Designing a minibinder against a Bacillus LXG domain-containing protein

The target was an LXG domain-containing protein from Bacillus, possibly just one domain of it: MKILDAPSLLSAVEQRSKVYQELRDEMQHVKKSIKKSVSGLGNEFTGKGADNIKAFYEDLALFTQTLILTLSICKKSVFRWGKKESLMMNR

The starting binder was a three-helix protein of 75 residues: SSREERRRKIEEEAEEILAEFEEKLKKADNPDAFLEVLKKEIRNILEFIIRLFEEYGDPGTEELLEIFKKIFKKV

Here is the predicted structure of the unmutated complex.
Amino acid sequence: MKILDAPSLLSAVEQRSKVYQELRDEMQHVKKSIKKSVSGLGNEFTGKGADNIKAFYEDLALFTQTLILTLSICKKSVFRWGKKESLMMNR
Amino acid sequence: SSREERRRKIEEEAEEILAEFEEKLKKADNPDAFLEVLKKEIRNILEFIIRLFEEYGDPGTEELLEIFKKIFKKV
């Protein structure tokens, strides 16, 4: 992406920030679905096979949370980068 | 329990991943490098998630897997 002027920079920052916000929103809904699935298994779902399924969903929830945190950092970093570059253009 | 220990190990790995990510962001010195660091980090986590589905193999999780694959394409 080539940034030639301040309006183009602002547009690129807004577009990229929107992408990460939308992905983060989707992942929050997915995380809720995963947690609901785990809770729905209950304590009556027992045995070796049940433990493997519960472990899968628990791992999935943890890595989904990691992804949500990563997307939050990405969104903040894009905003910070855009602010920094905007200041350099005004100089 | 062994599940609690596994959870702690995954949480610890996630903290290391995020710390390394922040260091890579500081080292990126141009917009293209910066964007590639962001995309690569998101893709790496998604690839690990997708591998969990491949190892688990249950057809009941196919719809959830497709959501992560769609997100991979949007990064």

Every structure and outcome described here was computed, and none was measured in an experiment.

The site was a long, largely hydrophobic surface formed by the target's helices. The binder's first helix ran along target L62, T66, T70 and I73, its second stretched from target W81 past Y20 and F63 to F56, and its third lay against target L23, M27 and V30. Each design was made from the best so far, the baseline, and compared with it.

The first design combined R6K and K74Y, and this form of the binder was predicted to grip the target less tightly. In the first helix, R6 had formed a salt bridge with target D59, which lysine hardly reached. In the third, tyrosine kept the contact of K74 with target L23 but lost its salt bridge to target E26. Either lost charge pair could have mattered.

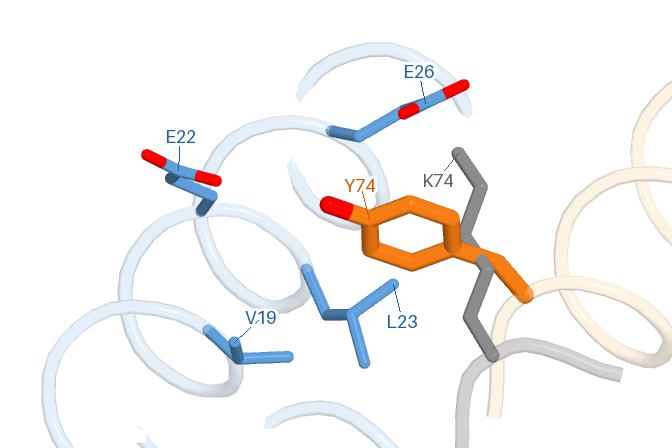
K74Y near target E22, L23 and E26, with the old side chain gray, the new one orange and target residues blue. Dashes in these pictures mark polar contacts in a single prediction; only those that persist from model to model count as bonds in the text.

With D32I, in the second helix, predicted binding stayed put. The aspartate had only grazed target M1, while isoleucine settled against target L9. Binder F21 and I42 lost contact with target C74, perhaps offsetting any gain, and the baseline stood.

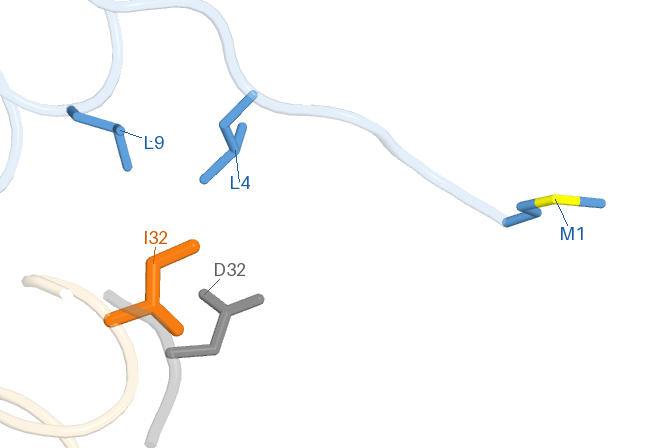
D32I near target M1, L4 and L9.

Given L38E and K74R together, the model expected improved binding. L38, in the second helix, had rested against target Y20 and C74. Glutamate kept those contacts and added hydrogen bonds to target Y20 and S77, whose hydroxyl groups leucine could not engage that way. R74 still met target L23 and E26, and also formed a salt bridge with target E22. The credit could not be divided, and both mutations entered the baseline.

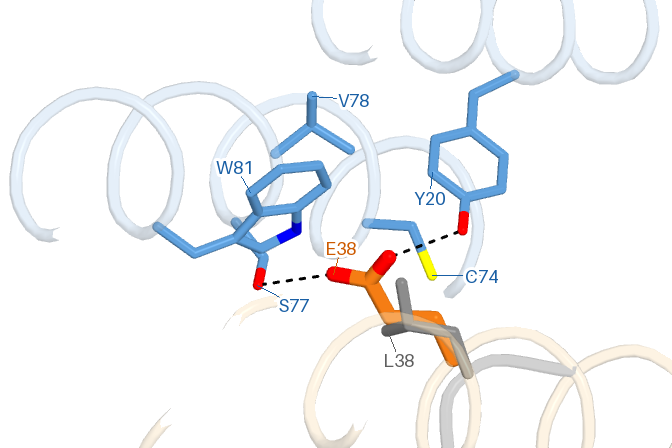
L38E among target Y20, C74, S77, V78 and W81.

The binder bearing F34L was predicted to engage the target about as tightly as the baseline did. Both side chains leaned on target W81 from the second helix, suggesting that an aromatic ring was unnecessary there. The mutation was not kept.

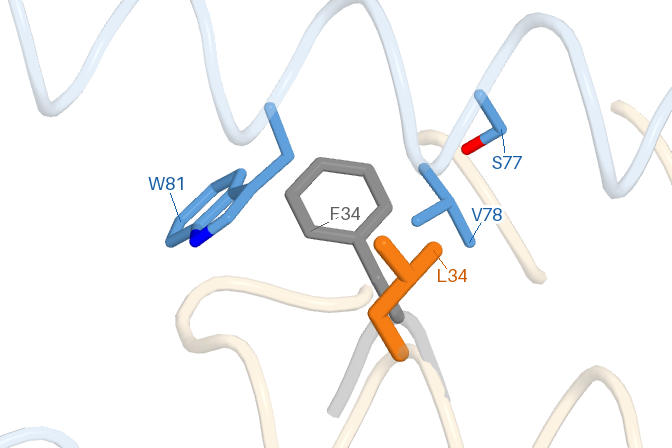
F34L beside target S77, V78 and W81.

The R3F form also had much the same predicted grip, and was set aside. Near the start of the first helix, R3 had made salt bridges with target D51 and E58, whereas phenylalanine simply lay against D51. These peripheral charge pairs seemed replaceable.

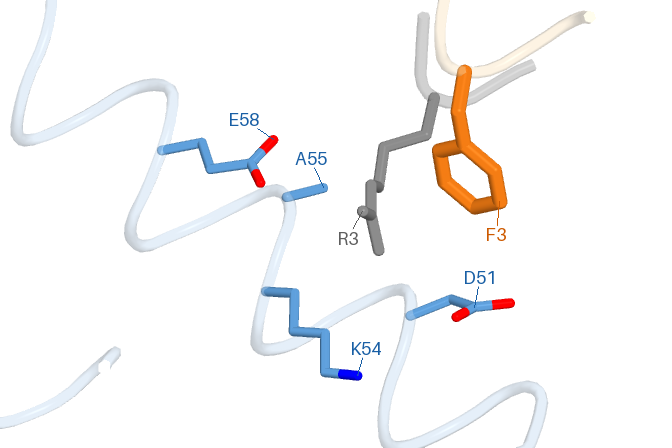
R3F near target D51, K54, A55 and E58.

With E11V and L25Q, both in the first helix, predicted binding went down sharply. Valine touched target L62 as glutamate had, and glutamine formed a hydrogen bond with target S77, which leucine had only brushed. Elsewhere, binder P31 left target E85 and binder I42 left target L67, while binder F34 gained contacts. These shifts did not readily explain so large a loss.

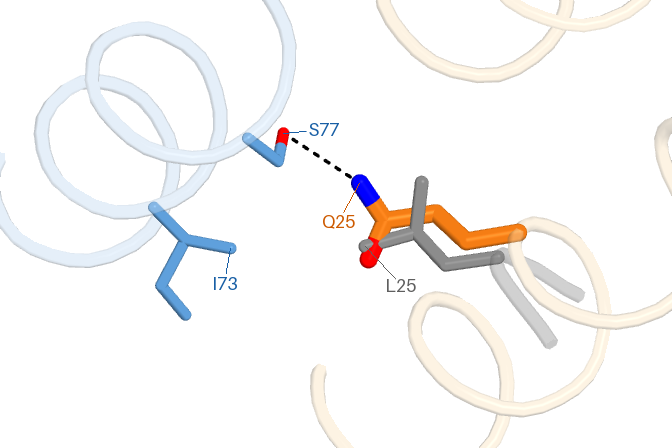
L25Q beside target I73 and S77.

Given F53I, the model expected essentially unaltered binding. Late in the second helix, F53 had covered target F56 and L60, and isoleucine retained only L60. New contacts from binder D58 and T61 to target Y57 may have compensated. The baseline kept phenylalanine.

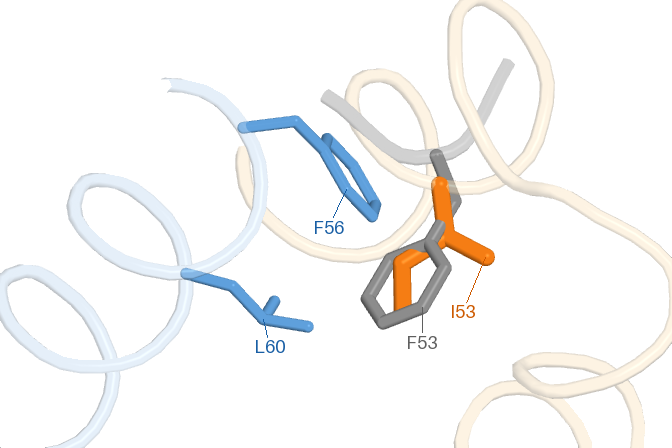
F53I beside target F56 and L60.

The binder bearing E11L and D32L was predicted to engage the target far less tightly than the baseline. Position 11 again stayed on target L62. In this baseline, however, D32 touched target M1 and hydrogen-bonded to its backbone, and leucine found no lasting contact. Binder E38 also lost its hydrogen bond to target S77. The lost polar contacts were plausible contributors, though neither mutation was isolated.

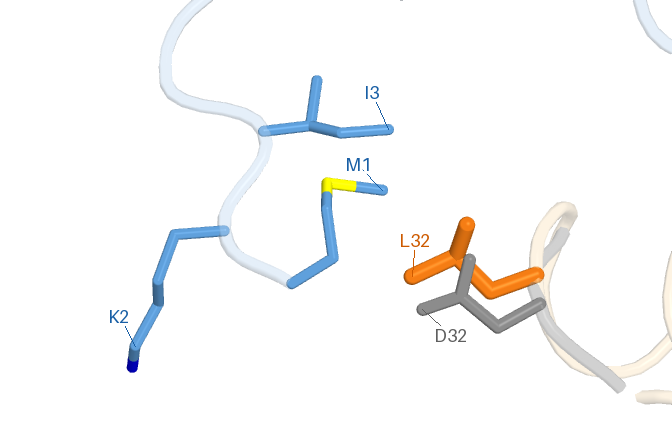
D32L near target M1, K2 and I3.

The D32V form had a weaker predicted grip. Valine likewise gave up the hydrogen bond to target M1 and gained no stable partner. The aspartate apparently mattered once it held the target's amino terminus, which it had scarcely reached when D32I was tolerated.

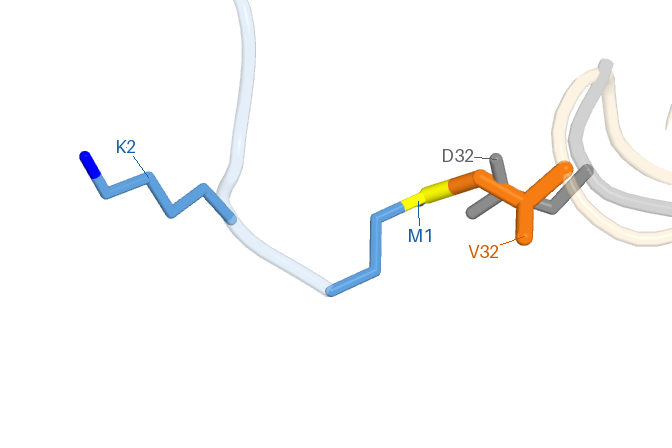
D32V near target M1 and K2.

With R3A and E38A, predicted binding went down. A3 lost the salt bridges to target D51 and E58. A38 lost the hydrogen bonds to target Y20 and S77 and hardly reached Y20 or C74. Since R3F had shed the same salt bridges harmlessly, position 38 was the likelier cause, although alanine also lacked phenylalanine's contact with target D51.

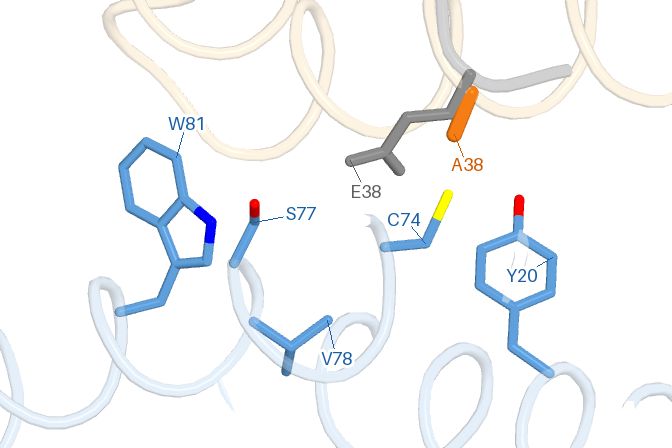
E38A among target Y20, C74, S77, V78 and W81.

Given F53H, the model expected diminished binding. Histidine stayed on target F56 but let go of L60, the reverse of isoleucine. The same new contacts with target Y57 appeared, so the difference suggested that position 53 needed a hydrophobic side chain reaching target L60.

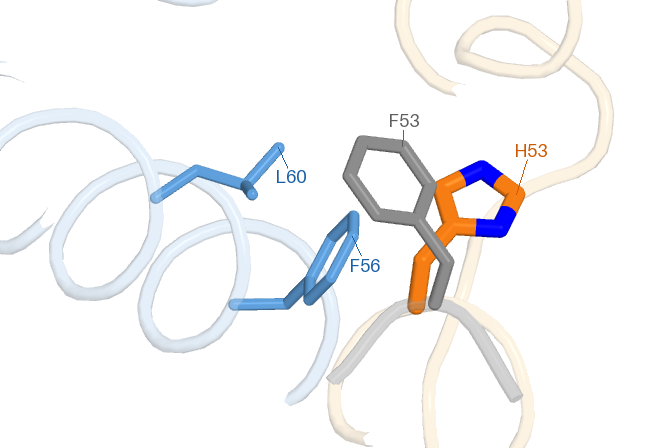
F53H beside target F56 and L60.

The binder bearing L64I was predicted to hold the target less tightly than the baseline. From the third helix, leucine had pressed against target L60, while isoleucine only skimmed L60 and V30. Branching nearer the backbone probably made it a poorer fit, despite its identical size.

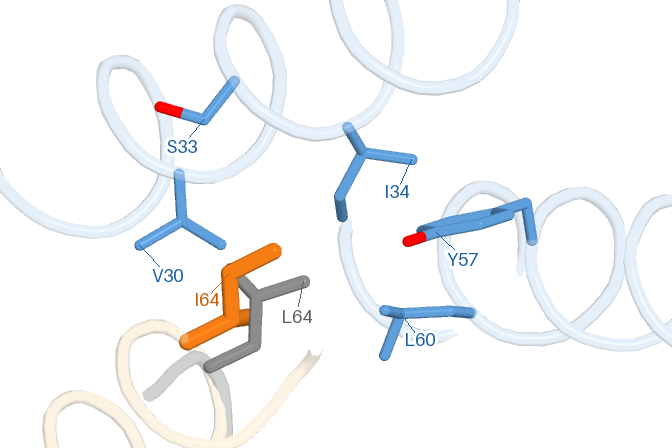
L64I near target V30, I34, Y57 and L60.

The L35V form was predicted to grip the target more tightly, and became the baseline. In the second helix, leucine had touched target R16, and valine met both R16 and W81. Binder P31 also gained target I3, so the shorter side chain may have let this end of the helix seat more snugly. The gain came even though binder R74 lost its salt bridge with target E22.

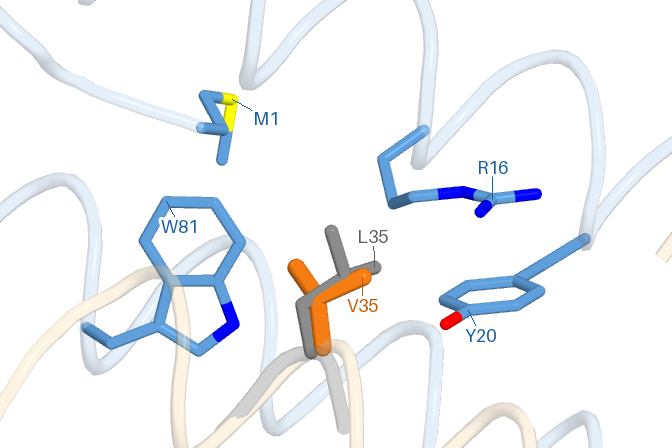
L35V among target M1, R16, Y20 and W81.

With A14Q and L25Q, predicted binding fell steeply. In the first helix, the small A14 had sat against target T66. Glutamine touched target L62 too, and hydrogen-bonded to T66 and the backbone of L62, while Q25, like leucine, only grazed target I73 and S77. Farther away, binder V35 lost target R16 and W81, and binder E38 lost a hydrogen bond it made to W81 in this baseline. The bulkier Q14 may have shifted the binder, but L25Q had now appeared in two large losses and was also suspect.

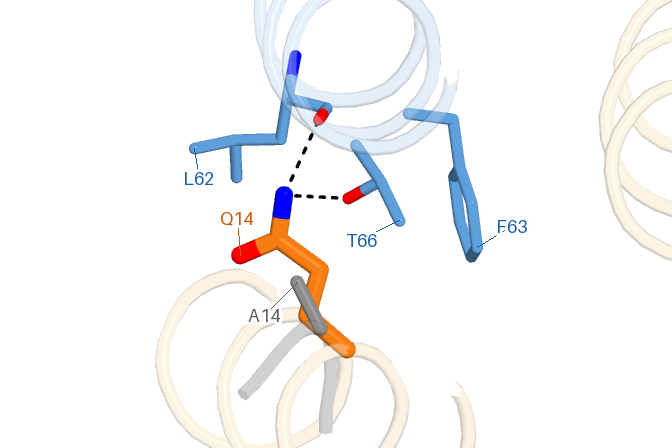
A14Q beside target L62, F63 and T66.

Given E38K and I42A, the model expected greatly diminished binding, and could not place the binder with confidence. E38 had hydrogen-bonded to target Y20, S77 and W81, and I42, a helical turn away, had nestled among target Y20, L67, L71 and C74. Lysine cannot accept hydrogen bonds through its side chain and alanine fills little space, so either might have been damaging, but no reliable contacts were available to check.

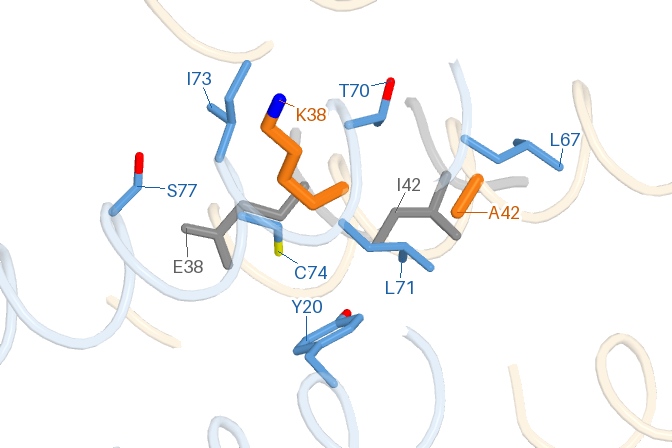
E38K and I42A with target Y20, L67, L71, C74 and S77.

The binder bearing F21I was predicted to engage the target far less tightly than the baseline. The ring had spanned target T70, I73 and C74 from the first helix, and isoleucine reached only T70. Binder E22, P31 and V35 also lost contacts, suggesting that the broad aromatic side chain helped position its surroundings.

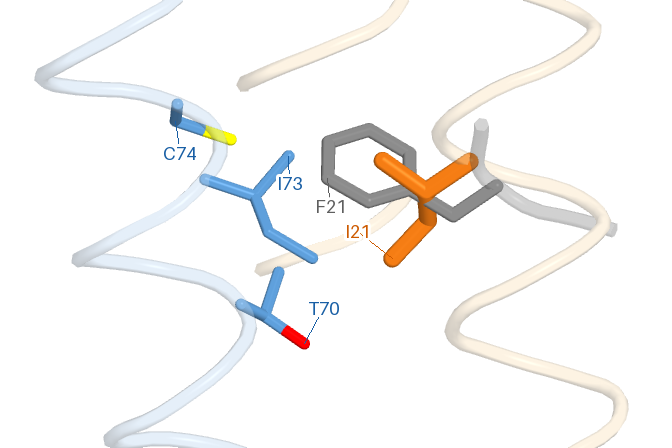
F21I beside target T70, I73 and C74.

The best design overall carried L35V, L38E and K74R. It had a confidently modelled interface and was predicted to bind far better than the starting binder: SSREERRRKIEEEAEEILAEFEEKLKKADNPDAFVEVEKKEIRNILEFIIRLFEEYGDPGTEELLEIFKKIFKRV

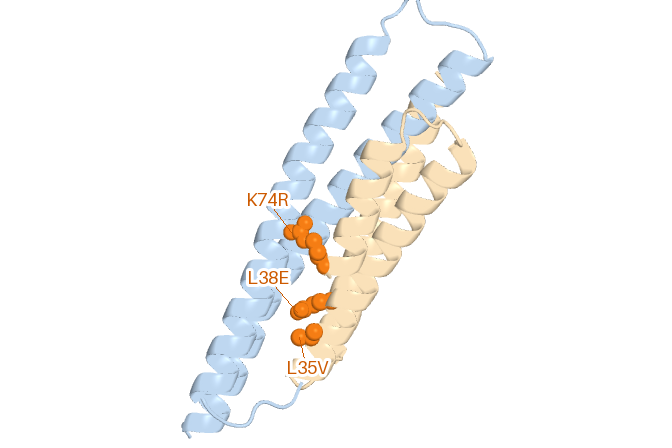
The final complex, with the target pale blue, the binder pale orange and side chains that differ from the start as orange spheres.

Taken together, the predictions favored a hydrophobic interface with a few well-placed polar groups. They favored phenylalanine at binder position 21 over target T70, I73 and C74, a compact valine at 35 against target R16 and W81, a nonpolar side chain at 53 reaching target L60, and leucine over isoleucine at 64. Binder I42 sat centrally in the interface, though it was never changed alone. The preferred polar residues were aspartate at 32 for the backbone of target M1 and, on evidence from paired mutations, glutamate at 38 for target Y20, S77 and W81 and arginine at 74 for target E26. Binder positions 3 and 34 tolerated the single substitutions tried.

The predictions argued against shrinking F21, putting histidine at 53, or replacing D32 with a hydrophobic residue once its hydrogen bond had formed. More tentatively, they discouraged removing the charge pairs at 6 and 74, shrinking 38 or 42, reversing the charge at 38, and placing hydrophobic residues at 11 or glutamine at 14 or 25. New hydrogen bonds did not by themselves ensure tighter predicted binding, and were best judged alongside what happened to the rest of the interface.